The nanobody described here covers a patch of strands and loops on a type III secretion system chaperone from Mailhella. The strands offer a mix of hydrophobic side chains, glutamines and a glutamate. Beside them lie one loop bearing serines and another bearing a pair of alanines.

Target sequence: MSQYVPYLEALNRETGLDIQLSASGGAQLMLEGRGMLLQWLEAQAMFIVYIELGTLSGWRDEEVLRQLLSANFLLLQTEGGALSYHPAANMVGMNYAISVYGLTAEDFVRRLDAVILLAEQWQERLRRMEAEQEKLAVRAVEGGEETPSDADPYVSMQMLRI

Starting nanobody sequence: QVQLQESGGGLVQAGGSLRLSCTTSGFTLDDYVLSWFRQAPGEEREFVGRIWWKIGDTRYADSVKGRFTISRDNAKNTFYLQMNSLKTEDTAVYYCAAFNLWGADDYWGQGTQVTVSS

Predicted structure:
Amino acid sequence: MSQYVPYLEALNRETGLDIQLSASGGAQLMLEGRGMLLQWLEAQAMFIVYIELGTLSGWRDEEVLRQLLSANFLLLQTEGGALSYHPAANMVGMNYAISVYGLTAEDFVRRLDAVILLAEQWQERLRRMEAEQEKLAVRAVEGGEETPSDADPYVSMQMLRI
Amino acid sequence: QVQLQESGGGLVQAGGSLRLSCTTSGFTLDDYVLSWFRQAPGEEREFVGRIWWKIGDTRYADSVKGRFTISRDNAKNTFYLQMNSLKTEDTAVYYCAAFNLWGADDYWGQGTQVTVSS
């Protein structure tokens, strides 16, 4: 019996789903309107959980990516997960590793519930980032006359030398 | 080893419709996300839409929502882009791509030209 089985059984019981891993150890699923990947890594005895948060809109994408990367600092704002971007699907997501060592099937389900809740918060946060960057991009085009907001502290910091 | 080939491109009048196909060779796509991208001359590649193969979940760029539809035929290992209400702005080379989220492998097709005349 594979080591992942009790964890999947508990998840299926909690969600009412019939999740089955593919030959490669993965399962694609839809939870509450969001795409989710559950990947079993046999050698490491762990799951990778990936939850899609959204896409990049094309408005100031470099700034959105910078903010997402900044939020990964020390993994504090992600509670141990990682924000990520996959360009071949234009997917912004959150990755979370869950080792089964010392983890009951009940604890696995609770950990996954916590990750899903965090992903909901990050989906909304991403939506707000995208809206703000679109607003700034539209204003810069319409205004045309002012230097963009980069004239303030970033310019000062760029000129510092030691 | 996944290989992708687009077909169905061509010349079409504005307001018309066209269906692109992306045929994959060999293997089950259950673990894949498949995408359409396009690139007009002198422009960067633009995301069009994607499908999570197993669950069938689709998502589209705002510029094509309501006009373009992705579908799949699992038996033929083929997915489609149905393009309706075409505009001259939709003129581009269209690429399909496939990737497995837990692997390092990305696969891209060679592209097919779509030209929308006024």

Residues are numbered sequentially along each chain, without an antibody numbering scheme. All structures and binding effects are computed estimates that still need testing by experiment. Each design is compared with the baseline, the best sequence up to that point.

## Design 1: R59G

Q: Binder R59, in CDR2, only grazes target E52, G54 and T55. What happens when R59G removes its side chain?

A: The calculation is indifferent, and the baseline stays. G59 has no lasting contact with the target. Elsewhere, binder F47 picks up target T55 and binder W102 leaves target L37, among other adjustments. The arginine appears to contribute little in this setting.

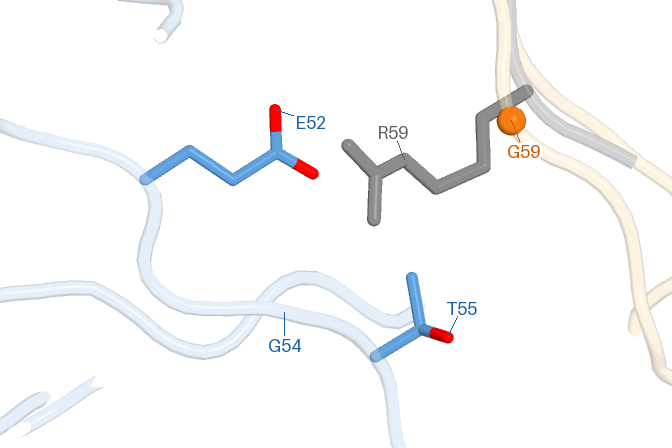
R59G beside target E52, G54 and T55, with the old side chain in gray, the new one in orange and target residues in blue. Here and below, any dashes link polar atoms that lie close in one sampled model; some don't hold up in repeat predictions, and the text doesn't count them.

## Design 2: R50P

Q: Binder R50, in CDR2, forms a salt bridge with target E52. How does R50P fare?

A: It is disfavored by the calculation. Proline rests against target A89, the salt bridge goes and the nanobody shifts. Binder R59 pairs with E52 instead, but CDR1 loses hydrogen bonds to target S22, S24 and Q28. Proline restricts the backbone and lacks an amide hydrogen, so the cost may come from distortion.

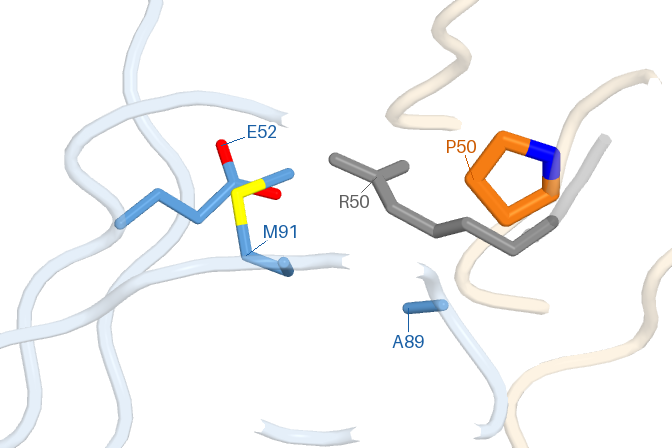
R50P with target E52, A89 and M91.

## Design 3: I55V

Q: Binder I55, in CDR2, lies against target Q28, L29 and M30. What does trimming one carbon with I55V do?

A: The calculation favors it, and I55V enters the baseline. Valine keeps the branched, hydrophobic character and touches the same residues, so the local contacts do not explain the gain. It may arise elsewhere: the backbone of binder D30 bonds to target Q28, binder F37 reaches target A89, and binder R59 forms a salt bridge with target E52, although CDR3 gives up some packing.

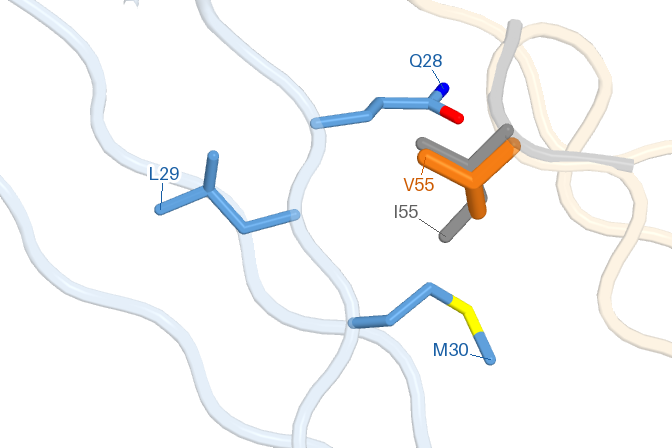
I55V with target Q28, L29 and M30.

## Design 4: F99Y

Q: Binder F99, in CDR3, sits against target H86, A88, A89 and M91. What follows when F99Y adds a hydroxyl?

A: This design is disfavored and set aside. Tyrosine keeps H86 and A88 but loses A89 and M91, and binder F37 also parts from A89. A longer ring system with a polar tip probably fits this largely nonpolar spot less well.

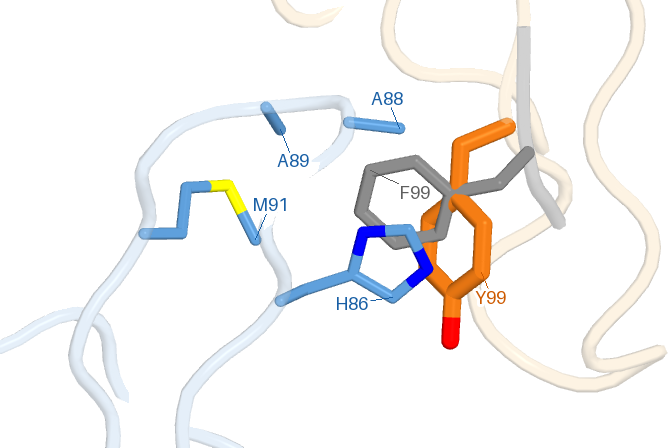
F99Y with target H86, A88, A89 and M91.

## Design 5: W102Y

Q: Binder W102, in CDR3, currently touches target Q39, L41 and I48. How does the smaller ring of W102Y compare?

A: The two come out about level, so tryptophan stays. Tyrosine holds on to Q39 and L41, drops I48 and adds no new partner. Either aromatic ring seems adequate in this arrangement.

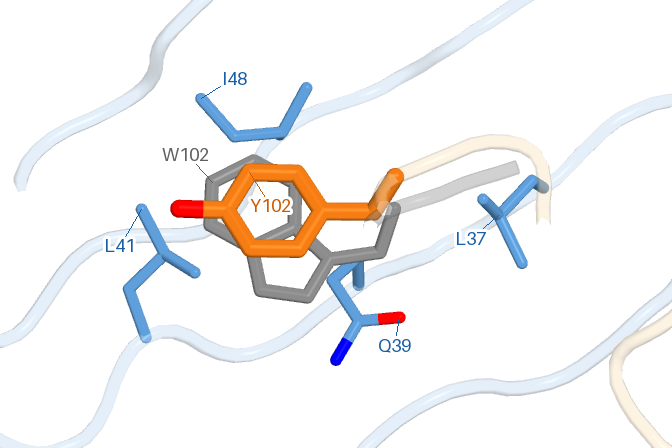
W102Y with target L37, Q39, L41 and I48.

## Design 6: F99L

Q: What is the effect of F99L, which replaces this CDR3 ring with an aliphatic side chain?

A: F99L is favored by the calculation and joins I55V in the baseline. Of the phenylalanine's target partners, leucine retains only H86. However, binder V33 now meets target A89, and binder W102 trades target L41 for G26 and L37, while CDR1 loses hydrogen bonds to target S22 and Q28. The smaller side chain may let its neighbors settle better, even as it touches less itself.

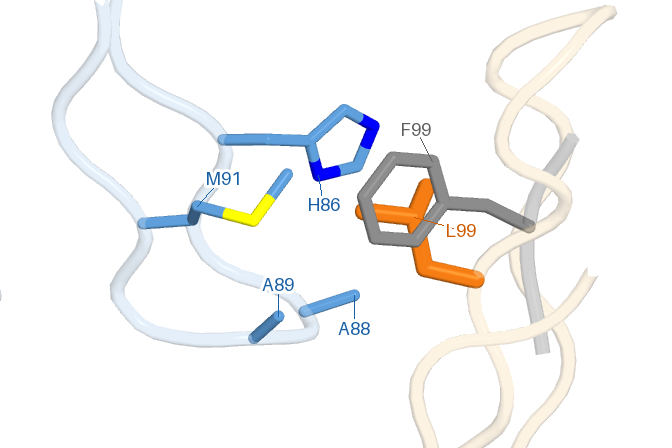
F99L with target H86, A88, A89 and M91.

## Design 7: D31S

Q: In this baseline, binder D31 of CDR1 hydrogen-bonds to target Q28. How does D31S, shorter and uncharged, perform?

A: The calculation strongly disfavors it. Serine only brushes target S22, S24 and Q28, and binder F37, F47 and W102 each lose some packing. Aspartate's reach and its ability to accept hydrogen bonds probably suit this cluster of hydroxyl and amide groups.

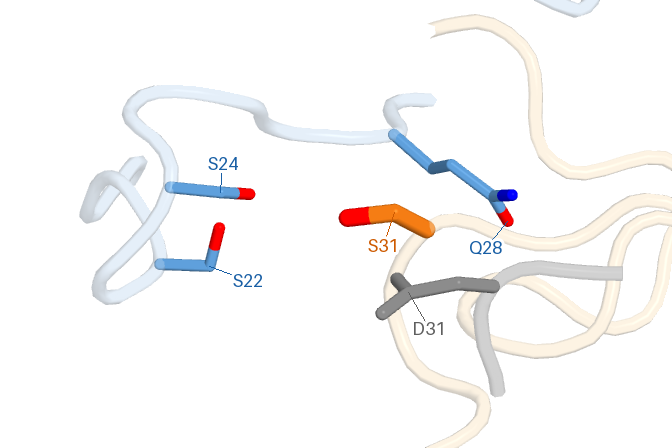
D31S with target S22, S24 and Q28.

## Design 8: S35T

Q: Binder S35, in CDR1, hydrogen-bonds to the backbone of target A88. What does the extra methyl group of S35T change?

A: The ranking hardly moves, and serine is kept. Threonine loses the bond and only skims A88. The nanobody repositions, giving up some packing on target A89 and T55 while gaining hydrogen bonds to target S22 and Q28. These changes may roughly cancel.

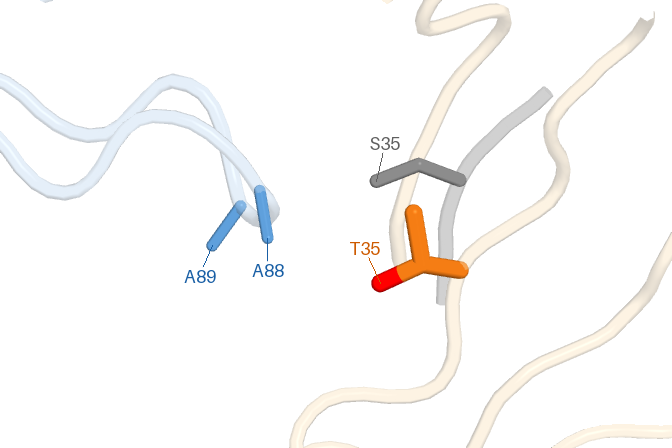
S35T with target A88 and A89.

## Design 9: A104G

Q: Binder A104, in CDR3, hydrogen-bonds to target H86 through its backbone. What happens when A104G takes away its methyl group?

A: The design is disfavored by a wide margin. Glycine makes no stable target contact, binder L99 also leaves H86, and binder S35 loses its bond to target A88. New bonds from CDR1 to target S22 and Q28 do not compensate. Glycine's flexibility may loosen the loop, which would explain how a backbone contact can depend on a side chain.

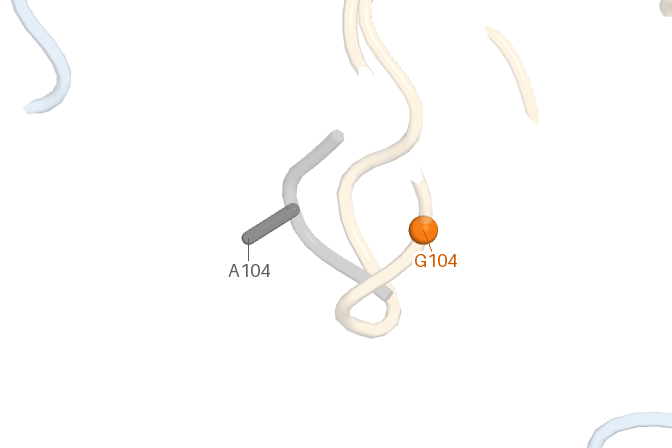
A104G, with the old binder laid onto the new pose and no target residue close enough to be drawn.

## Design 10: W102Y

Q: With L99 in place, binder W102 lies across target G26, A27, Q28, L37 and Q39. How does W102Y fare on this baseline?

A: Here it is favored by the calculation, and it is carried forward with I55V+F99L. Tyrosine contacts target S24, G26, L37 and Q39 and hydrogen-bonds to the backbone of A27. That bond is absent in design 5, where the same mutation is neutral. F99L apparently places the ring where tyrosine's polarity becomes useful.

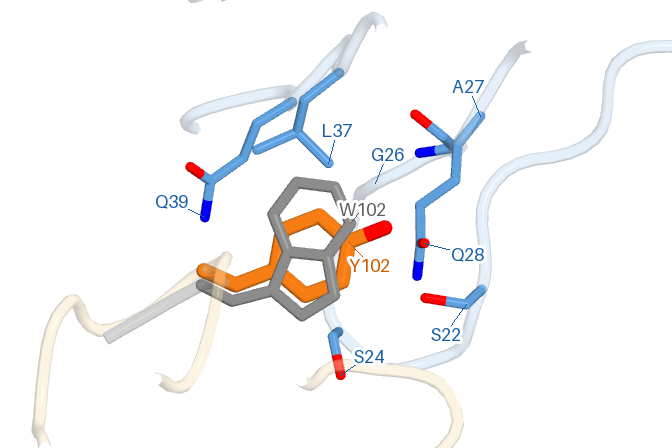
W102Y with target S22, S24, G26, A27, Q28, L37 and Q39.

## Design 11: L99V

Q: Binder L99 leans on target H86. What comes of shortening it with L99V?

A: The calculation disfavors the change. Valine touches both H86 and target A88, but binder F37 loses target A89 and binder Y102 loses target S24. Valine branches closer to the backbone than leucine does, which may unsettle the surrounding fit.

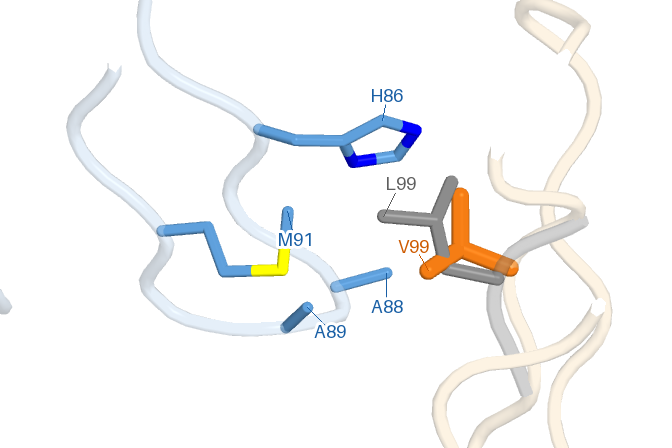
L99V with target H86, A88, A89 and M91.

## Design 12: W52Y

Q: Binder W52, in CDR2, covers target Q28, G35, M36 and M91 and hydrogen-bonds to target E52. How does W52Y compare?

A: Tyrosine is disfavored here. It preserves the bond to E52 and the contact with M91 but loses the rest, and binder Y102 slips off target S24. The broad double ring of tryptophan seems better able to span these strands.

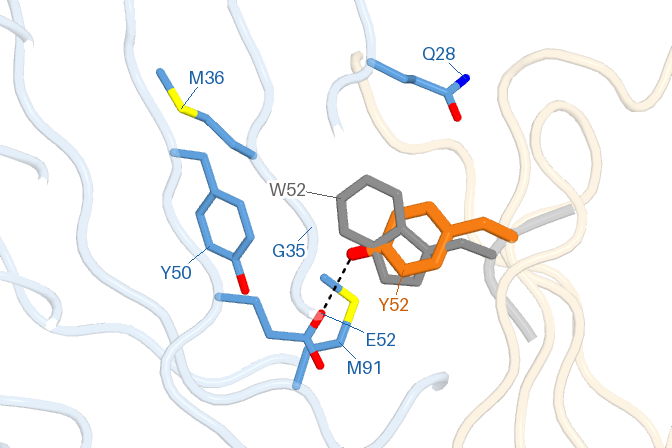
W52Y with target Q28, G35, M36, Y50, E52 and M91.

## Design 13: L99D

Q: L99D puts a charged side chain of roughly leucine's shape next to target H86. What is the result?

A: It is heavily disfavored by the calculation. Aspartate replaces the packing on H86 with a hydrogen bond, and CDR1 gains bonds to target S22 and Q28. Yet binder V33, S35 and L101 lose their contacts with target A89, A88 and Q28, respectively. Stripping water from a carboxylate in these nonpolar surroundings probably costs more than the new bonds return.

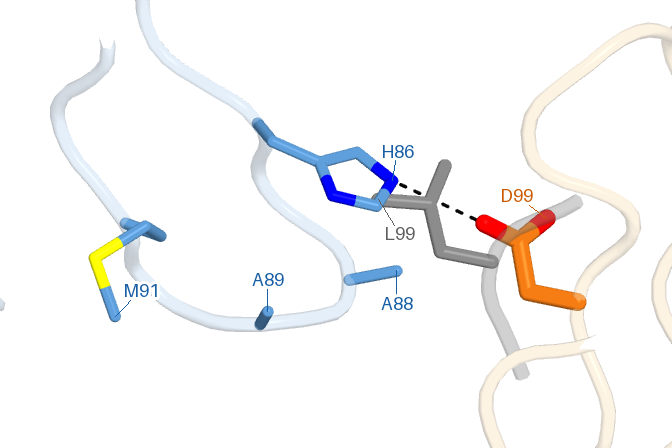
L99D with target H86, A88, A89 and M91.

## Design 14: K54S

Q: Binder K54, in CDR2, rests against target Q28. What does K54S do?

A: The calculation disfavors it sharply. Serine still touches Q28 and even adds a backbone hydrogen bond to it, so the contacts do not account for the result. Lysine's length or charge may matter in a less direct way.

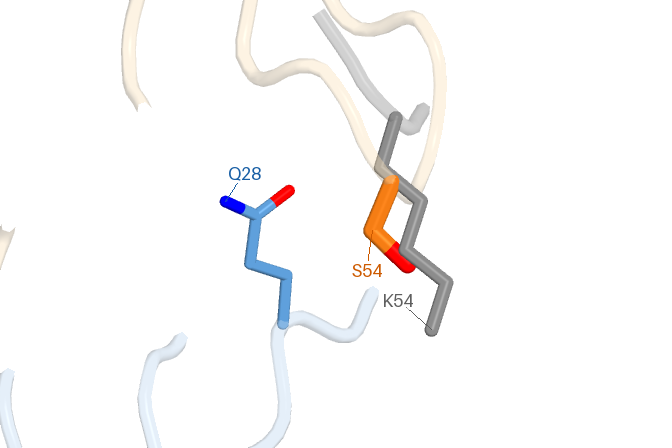
K54S with target Q28.

## Design 15: Y102P

Q: How does the design respond when Y102P puts a rigid proline at this CDR3 position?

A: It is strongly disfavored. Proline keeps only target Q39, losing tyrosine's packing on target S24, G26 and L37 and its bond to A27. Binder V33, S35 and L101 also lose contacts, despite some gains elsewhere. Both the missing aromatic ring and a constrained backbone could contribute.

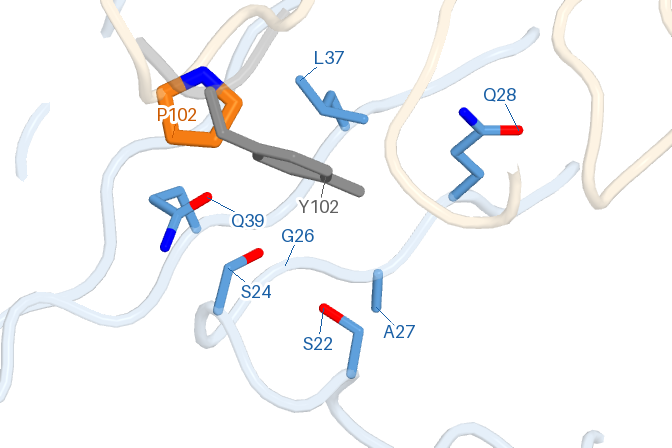
Y102P with target S22, S24, G26, A27, Q28, L37 and Q39.

## Design 16: R50N

Q: R50N replaces the CDR2 arginine that pairs with target E52 with a neutral amide. How does it rank?

A: The calculation has no clear preference, so arginine remains. Asparagine exchanges the salt bridge for a hydrogen bond to the backbone of target A89. Binder L99 and L101 gain some packing, while binder W52 and Y102 lose some. The salt bridge thus looks replaceable, which suggests that R50P suffers from more than the loss of charge.

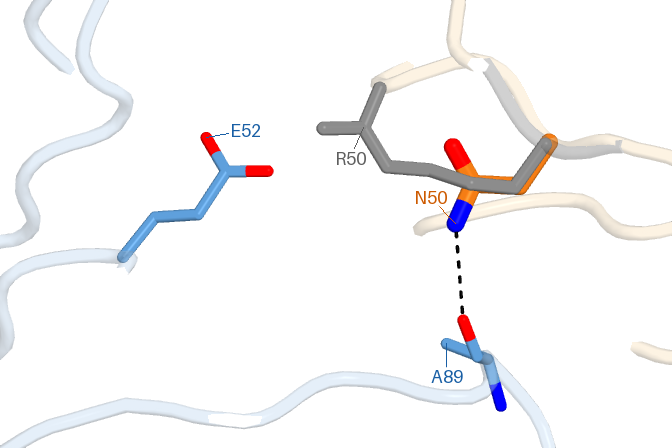
R50N with target E52 and A89.

## What the predictions favor

The best design in the series is I55V+F99L+W102Y. The calculation favors it far above the start, and its interface is predicted with confidence.

Final nanobody sequence: QVQLQESGGGLVQAGGSLRLSCTTSGFTLDDYVLSWFRQAPGEEREFVGRIWWKVGDTRYADSVKGRFTISRDNAKNTFYLQMNSLKTEDTAVYYCAALNLYGADDYWGQGTQVTVSS

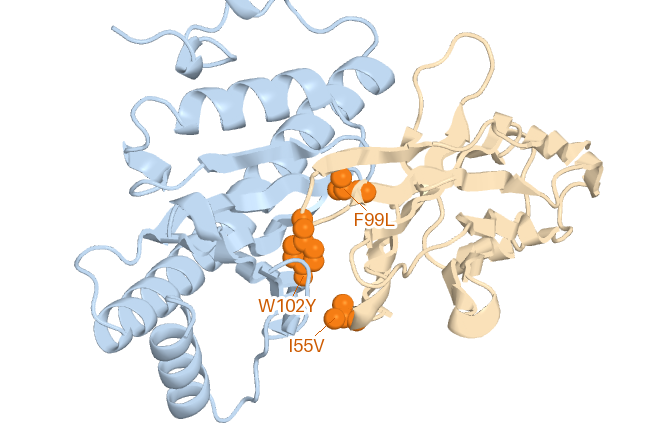
The whole final complex, with the target in pale blue, the binder in pale orange and the side chains that differ from the start as orange spheres.

Across the target's strands, the predictions favor aromatic residues that both pack and form hydrogen bonds. Tryptophan at binder position 52 spans target Q28, G35, M36 and M91 while bonding to E52. Tyrosine at 102 covers target L37 and Q39 and bonds to the A27 backbone, an advantage seen once position 99 is leucine. Beside target M30, valine at binder position 55 is preferred to isoleucine.

Around target H86, A88 and A89, they favor leucine at binder position 99 over a ring, a shorter branch or a negative charge, and alanine over glycine at 104. Binder V33 and framework F37 and W108 add modelled packing there, though no mutation tests them. Near target S24 and Q28, the predictions favor keeping binder D31 and K54.

Binder positions 35, 50 and 59 look more forgiving, accepting threonine, asparagine and glycine, respectively. The changes predicted to cost most are serine at 31 or 54, aspartate at 99, proline at 102 and glycine at 104. Proline at 50, tyrosine at 52, and tyrosine or valine at 99 are also disfavored.